# Changing an antibody Fv against UPF0235 protein W02_18180

The target is UPF0235 protein W02_18180, from an unclassified Nitrospira.

Target sequence: MNHDMIVETEDGAVLRVQVQPRGSRTECVGRQGDALKIRTVSPPVDGMANEELIRFLASALTVPRAAVTIQSGSQSRQKRVKIRGVTAQYIAGRLIPKEREP

Starting Fv, numbered sequentially along each chain: VH: QVQLVQSGAEVKKPGASVKVSCKASGYSSTVATFHWVRQAPGQGLEWMGEIFLGYDKTNYNEKFNTRVTMTRDTSTSTVYMELSSLRSEDTAVYYCVLRFKDYDDEILDYWGQGTTVTVSS VL: DIQLTQSPSFLSASVGDRVTITCSASTSLNYIEWYQQKPGKAPKLLIYTTDKLQSGVPSRFSGSGSGTEFTLTISSLQPEDFATYYCHQHYEGSITFGQGTKLEIK

Predicted structure:
Amino acid sequence: MNHDMIVETEDGAVLRVQVQPRGSRTECVGRQGDALKIRTVSPPVDGMANEELIRFLASALTVPRAAVTIQSGSQSRQKRVKIRGVTAQYIAGRLIPKEREP
Amino acid sequence: QVQLVQSGAEVKKPGASVKVSCKASGYSSTVATFHWVRQAPGQGLEWMGEIFLGYDKTNYNEKFNTRVTMTRDTSTSTVYMELSSLRSEDTAVYYCVLRFKDYDDEILDYWGQGTTVTVSS
Amino acid sequence: DIQLTQSPSFLSASVGDRVTITCSASTSLNYIEWYQQKPGKAPKLLIYTTDKLQSGVPSRFSGSGSGTEFTLTISSLQPEDFATYYCHQHYEGSITFGQGTKLEIK
């Protein structure tokens, strides 16, 4: 359903991320095209923004920080992030808000 | 210090509903998840469902999907689990569990003291 | 749903023994967790992400495994280790616990 931004791999998944800087907190804010838009506090061109993103995703997905790596786009707002040890369905369930109520 | 304090024990008749509260304090993660886990007398642990605090997104064990509702009141830092159409096999201790990863890459999980729910005819 | 089957379901052992409990999964898993539960108490997380000790957990506890087979080992059993142990997974689809292994004093 919302798996066009998440590609399953043999040992995990790759998530497409669009960074939105100048936030008061790090959070998922929705879809931007084929990417998950994530607001960050740090500027997007600084190594600190990549570290912030990795820590956020590891926390939200309850995986080791080492399981989360920037696969491409380390100097870009558009990033591909590898998360090892989880499925695309798991990532979507945690990071993509559902539109309907129970 | 993270603390989870659950509401007191309940005795219910079959067909009734129960709503258990869990007040949480001392945590600051915006992506924490609350779980509800129950344990019938002499039995193992059974996961009932979760509420992800970032979006108040719920996922329920299919066994309970039509009978369980989990909600959150952010103003009181309290989560609730309501189980309807109670049966005698729902007699159990019900635990709330707060789970998140800290900045030291450690998974932290905190359990409430448990709430005994007894369903008897 | 992923089924977790623990072996043995019951174990009698003496202080000082080396104890191994296994958890077999119905499908390949990347991560498993281990809980300890004493009577009348809530479970306590011992091991997360297969082999990482929770803060405050003694080093005599260790976790290992991959694929469908995982183990919890207590290298030298202490009096406070007599409890019921559960394996648990939270990362692959459904969320499940093993049926438990009760460890008692011989």

All structures and shifts in binding described here are computed, not measured.

## Step 1: H:T30S + H:F52Y

H:T30 rests against target R25, and H:F52 against R94 (H: and L: mark the heavy and light chains; target residues have no prefix). The variant is predicted to bind worse and is dropped. No reliable pose emerges. The added hydroxyl might crowd R94, but either change could be responsible.

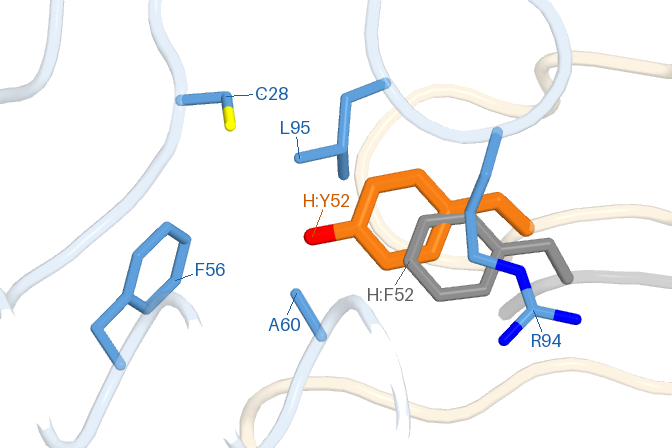
H:F52Y near F56, A60, R94 and L95, with the old side chain gray, the new one orange and target residues blue. The close-ups each come from a single predicted structure, whose polar contacts are dashed; a bond that most other predictions lack is treated as absent in the text.

## Step 2: H:T30S + H:K101H + L:N30K

H:T30 touches R25 and L:N30 touches G85. H:K101 lies along A58, S59, T62 and V63, hydrogen bonding to S59 and V63. Predicted binding is about the same, so the starting design stays. Histidine keeps both bonds, lysine still meets G85, and serine grazes R25 and T26. The largely preserved contacts probably explain the tie.

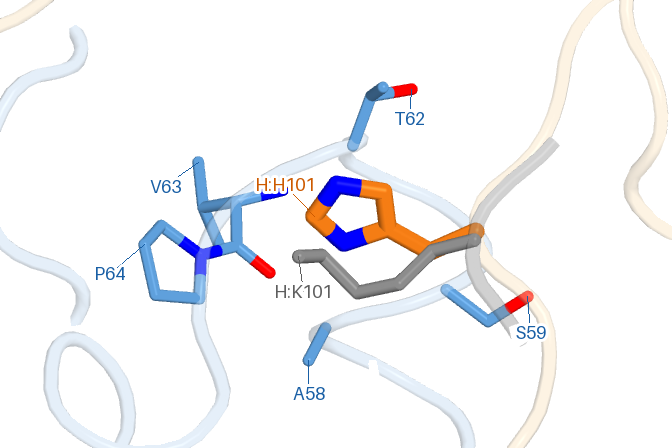
H:K101H beside A58, S59, T62 and V63.

## Step 3: H:E50G + H:T58K

In CDR-H2, H:E50 forms a salt bridge with R94, while H:T58 has no steady contact. This pair is predicted to bind far worse and is discarded. Its placement is uncertain, but glycine cannot balance the charge of R94, a plausible cost that the added lysine may compound.

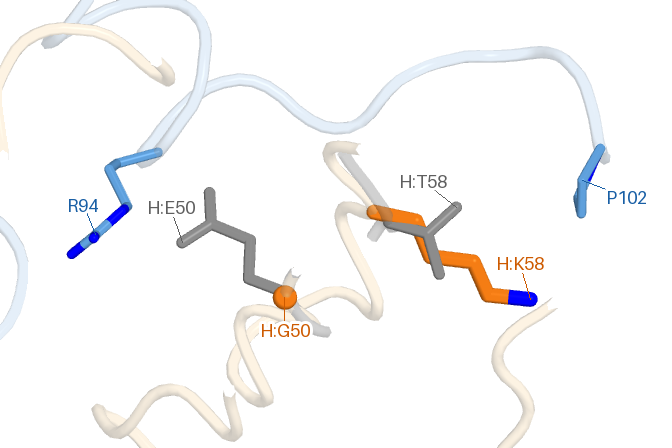
H:E50G + H:T58K laid onto the earlier pose, with R94 and P102.

## Step 4: L:Y31F + L:Y91F

L:Y31 sits against P64, and L:Y91 contacts T62 and V63, hydrogen bonding to the T62 backbone. With both hydroxyls removed, the Fv is predicted to bind worse, so the tyrosines stay. There is no dependable pose to inspect; since both rings survive, lost polar interactions are the likely cause.

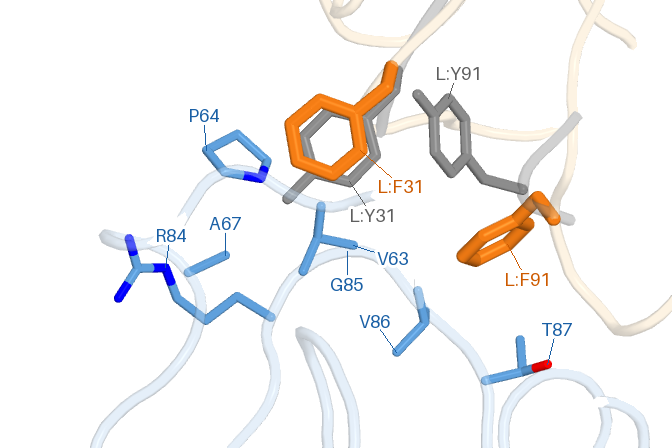
L:Y31F + L:Y91F near V63, P64, G85 and T87.

## Step 5: H:Y55R + H:K101Y

H:Y55 touches C28, L95 and P97 and bonds to the L95 backbone, while H:K101 lies along A58, S59, T62 and V63. The variant is predicted to bind better and becomes the best design so far.

The pose shifts. H:R55 meets R94 and P97, and the H:Y101 ring covers A58, T62, V63 and P64. L:E92 gains hydrogen bonds to T87, although H:D105 loses its bond to R65. A ring may suit the largely nonpolar patch better than lysine, but neither change is tested alone.

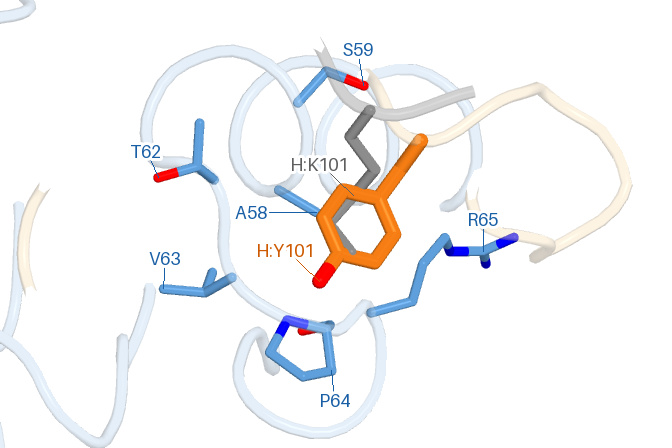
H:K101Y beside A58, T62, V63 and P64.

## Step 6: H:V31Q + L:Y91Q + L:E92S

H:V31 contacts F56 and A60. L:Y91 now only grazes G85 and T87, while L:E92 touches V86, T87 and Y90 and bonds to T87. The trio is predicted to bind about equally well and is not kept. H:Q31 adds a hydrogen bond to S59, L:Q91 meets G85, and L:S92 pairs backbone to backbone with G85. These gains may offset the lost T87 bonds.

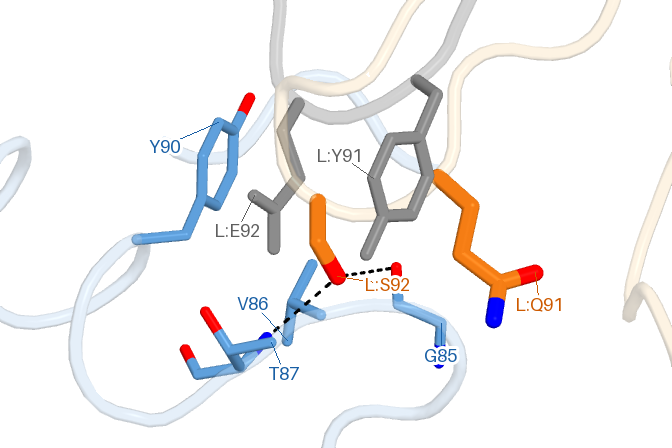
L:Y91Q + L:E92S with G85, V86, T87 and Y90.

## Step 7: L:Y91Q + L:E92S

The same CDR-L3 residues beside T87 change again, now with H:V31 left in place. This version is predicted to bind worse and is set aside. Both new residues again contact G85, and the T87 bonds are absent. Only H:V31Q separates this variant from step 6, so that glutamine appears helpful, perhaps through its bond to S59.

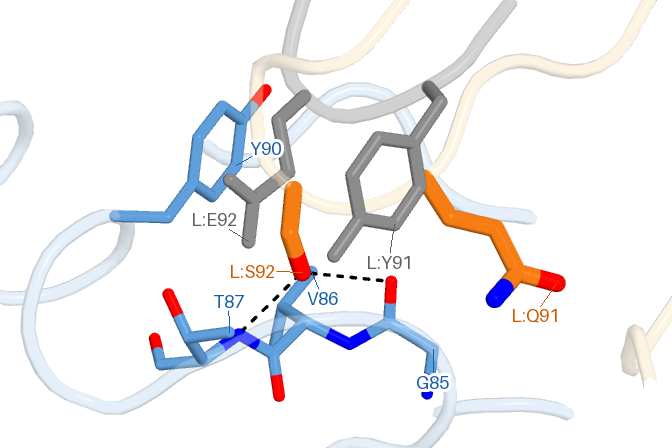
L:Y91Q + L:E92S beside G85, V86, T87 and Y90.

## Step 8: H:E50N + H:D105N + L:Y31Q

H:E50 pairs with R94, H:D105 lies against R65, and L:Y31 covers P64. Predicted binding is far worse, and none of the changes is kept. The complex cannot be placed reliably. Neutralizing two acids beside arginines and taking a ring off a proline could each contribute.

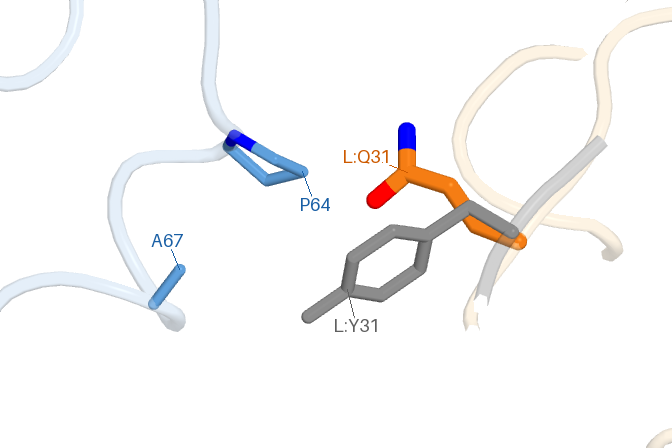
L:Y31Q laid onto the earlier pose, near P64 and A67.

## Step 9: H:F52L + H:D105P + L:E92D

H:F52 touches A60 and R94, H:D105 touches R65, and L:E92 bonds to T87. The variant is predicted to bind far worse and is dropped. Without a trustworthy pose, the reasons are tentative: leucine offers less surface, proline may distort CDR-H3, and aspartate may fall short of T87.

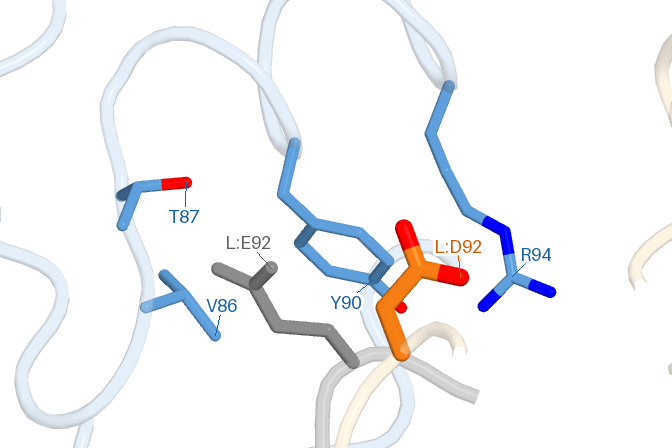
L:E92D laid onto the earlier pose, near V86, T87 and Y90.

## Step 10: H:D102E + H:Y103R + L:T49Y

H:D102 brushes target R55, H:Y103 rests against it, and L:T49 meets P64. This combination is predicted to bind far worse and is discarded. No clear pose results. Arginine facing target R55 could be repelled, and tyrosine may be too bulky beside P64.

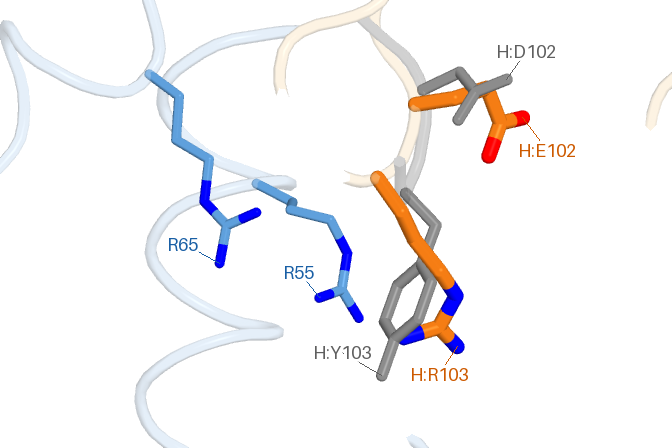
H:D102E + H:Y103R with target R55 and R65.

## Step 11: H:R55Q + L:E92W

H:R55 contacts R94 and P97, and L:E92 bonds to T87. The pair is predicted to bind worse, so the step 5 design stands. In a shifted pose, glutamine bonds to the L95 backbone, and tryptophan covers G85, V86 and T87 with a backbone bond to G85. As in step 7, losing the T87 bonds may matter, though so may losing the arginine.

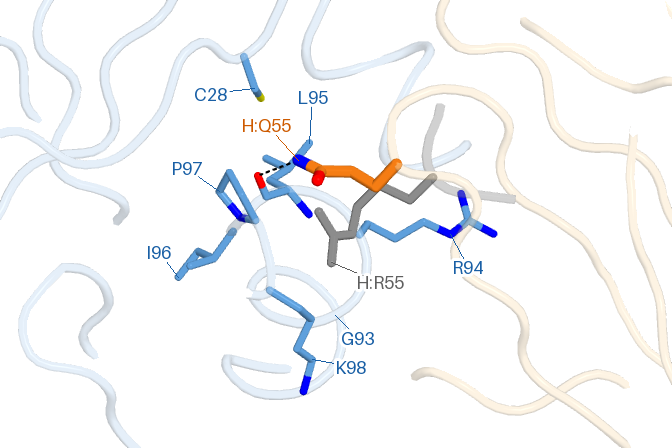
H:R55Q near C28, R94, L95 and P97.

## Step 12: H:T33D + H:Y103W + L:G93K

H:T33 lightly touches T62 and R94, H:Y103 lies against target R55, and L:G93 skims T62 and Y90. The result is predicted to bind far worse and is not carried forward. With no settled pose, contacts cannot explain the loss; the new charges or the larger ring might fit poorly.

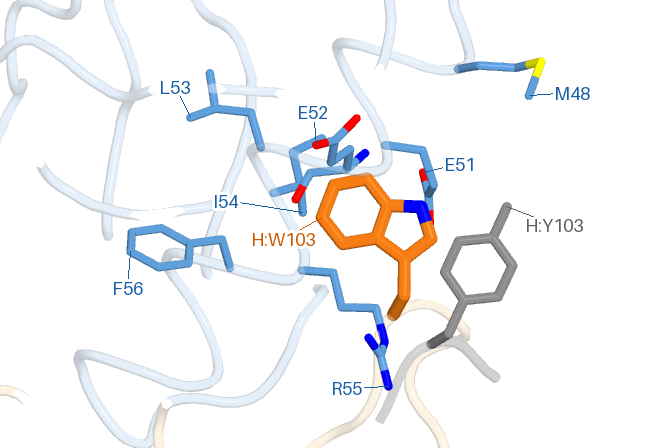
H:Y103W laid onto the earlier pose, near target E51, E52 and R55.

## Step 13: H:V31Q + L:N30I + L:E92S

H:V31 touches F56 and A60, L:N30 hardly reaches G85, and L:E92 bonds to T87. This variant is predicted to bind better, and all three changes enter the best design so far.

H:Q31 lies against S59 and A60, and L:I30 reaches D11 and R84. L:S92 bonds to G85 while also keeping the T87 bonds, and H:Y103 and H:D105 regain bonds to R65. The differences from step 6 are adding L:I30 and retaining L:Y91, so extra packing from either or both probably helps.

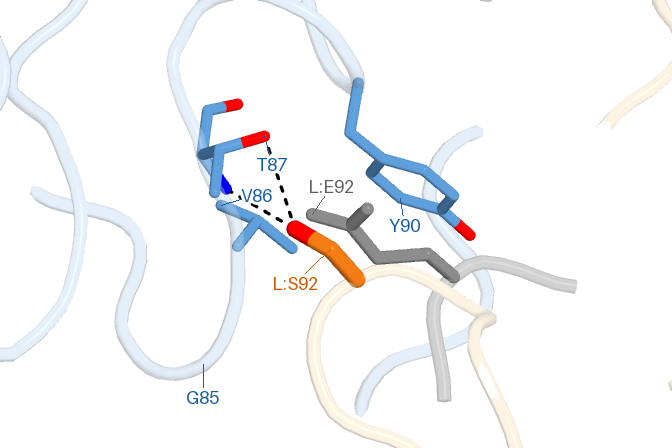
L:E92S with G85, V86, T87 and Y90.

## Step 14: H:D104V + H:D105T + L:Y91T

H:D104 grazes R65, H:D105 bonds to its backbone, and L:Y91 rests on G85 and T87. Predicted binding is far worse, so the step 13 design stays. Neither new heavy-chain residue holds a contact, and L:T91 only brushes G85. The bond from H:Y103 to R65 and one from L:S92 to T87 also vanish, suggesting that two patches loosen together.

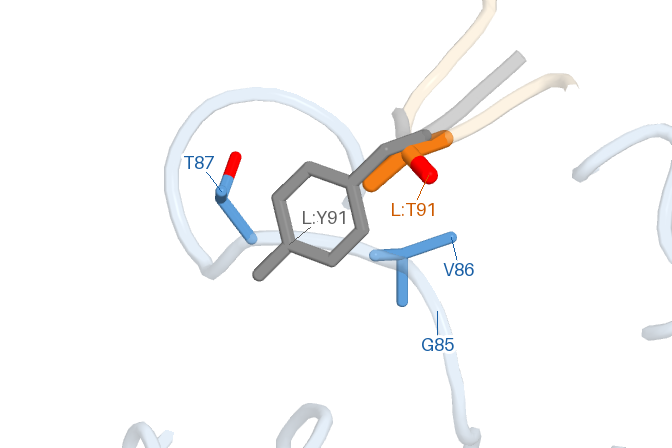
L:Y91T beside G85, V86 and T87.

## Step 15: H:K57N + L:G93L

H:K57 touches target G93, while L:G93 makes slight contact with Y90. The pair is predicted to bind better and is kept.

The pose shifts, and H:N57 hydrogen bonds to the backbone of target G93, R94 and I96. L:L93 settles against Q89 and Y90, and H:F52 gains L95. A short amide seems suited to the exposed backbone at this helix end, while leucine supplies surface that glycine lacks. Their separate contributions are unknown.

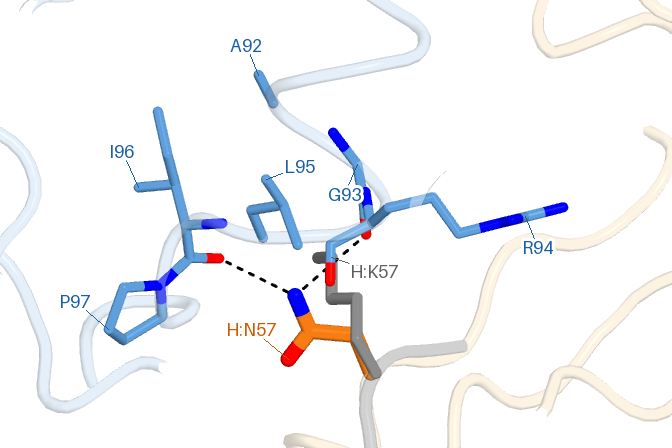
H:K57N near target G93, R94 and I96, with the old binder laid onto the new pose.

## The resulting design

The overall best carries H:V31Q + H:Y55R + H:K57N + H:K101Y + L:N30I + L:E92S + L:G93L and is predicted to bind far better than the start.

Final sequence: VH: QVQLVQSGAEVKKPGASVKVSCKASGYSSTQATFHWVRQAPGQGLEWMGEIFLGRDNTNYNEKFNTRVTMTRDTSTSTVYMELSSLRSEDTAVYYCVLRFYDYDDEILDYWGQGTTVTVSS VL: DIQLTQSPSFLSASVGDRVTITCSASTSLIYIEWYQQKPGKAPKLLIYTTDKLQSGVPSRFSGSGSGTEFTLTISSLQPEDFATYYCHQHYSLSITFGQGTKLEIK

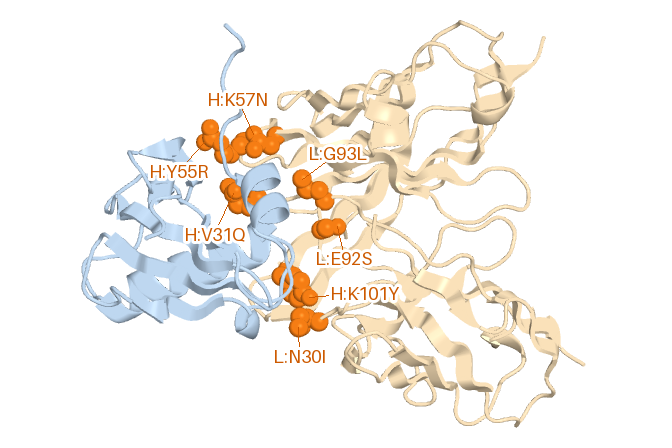
The final complex, with the target pale blue, the binder pale orange and side chains that differ from the start as orange spheres.

## What this target wants from a binder

Around R94, the predictions favor an acid at H:50 for the salt bridge, phenylalanine at H:52 for packing, and arginine at H:55 and asparagine at H:57 to bond with target backbone. Glutamine at H:31 suits the helix bearing F56 and A60.

Near P64, they favor tyrosines at H:101 and L:31 and a small threonine at L:49. Tyrosine at H:103 lies against target R55 and joins aspartate at H:105 in holding R65. Along R84 to Y90, the preferred set is isoleucine at L:30, tyrosine at L:91 and leucine at L:93. Serine at L:92 fits that set but shows no benefit of its own.

The predictions argue against removing the acids facing R94 and R65, putting a positive charge or a larger ring at H:103, or replacing L:Y31 and L:Y91. Because these changes come in groups, each warning about a single position remains an inference.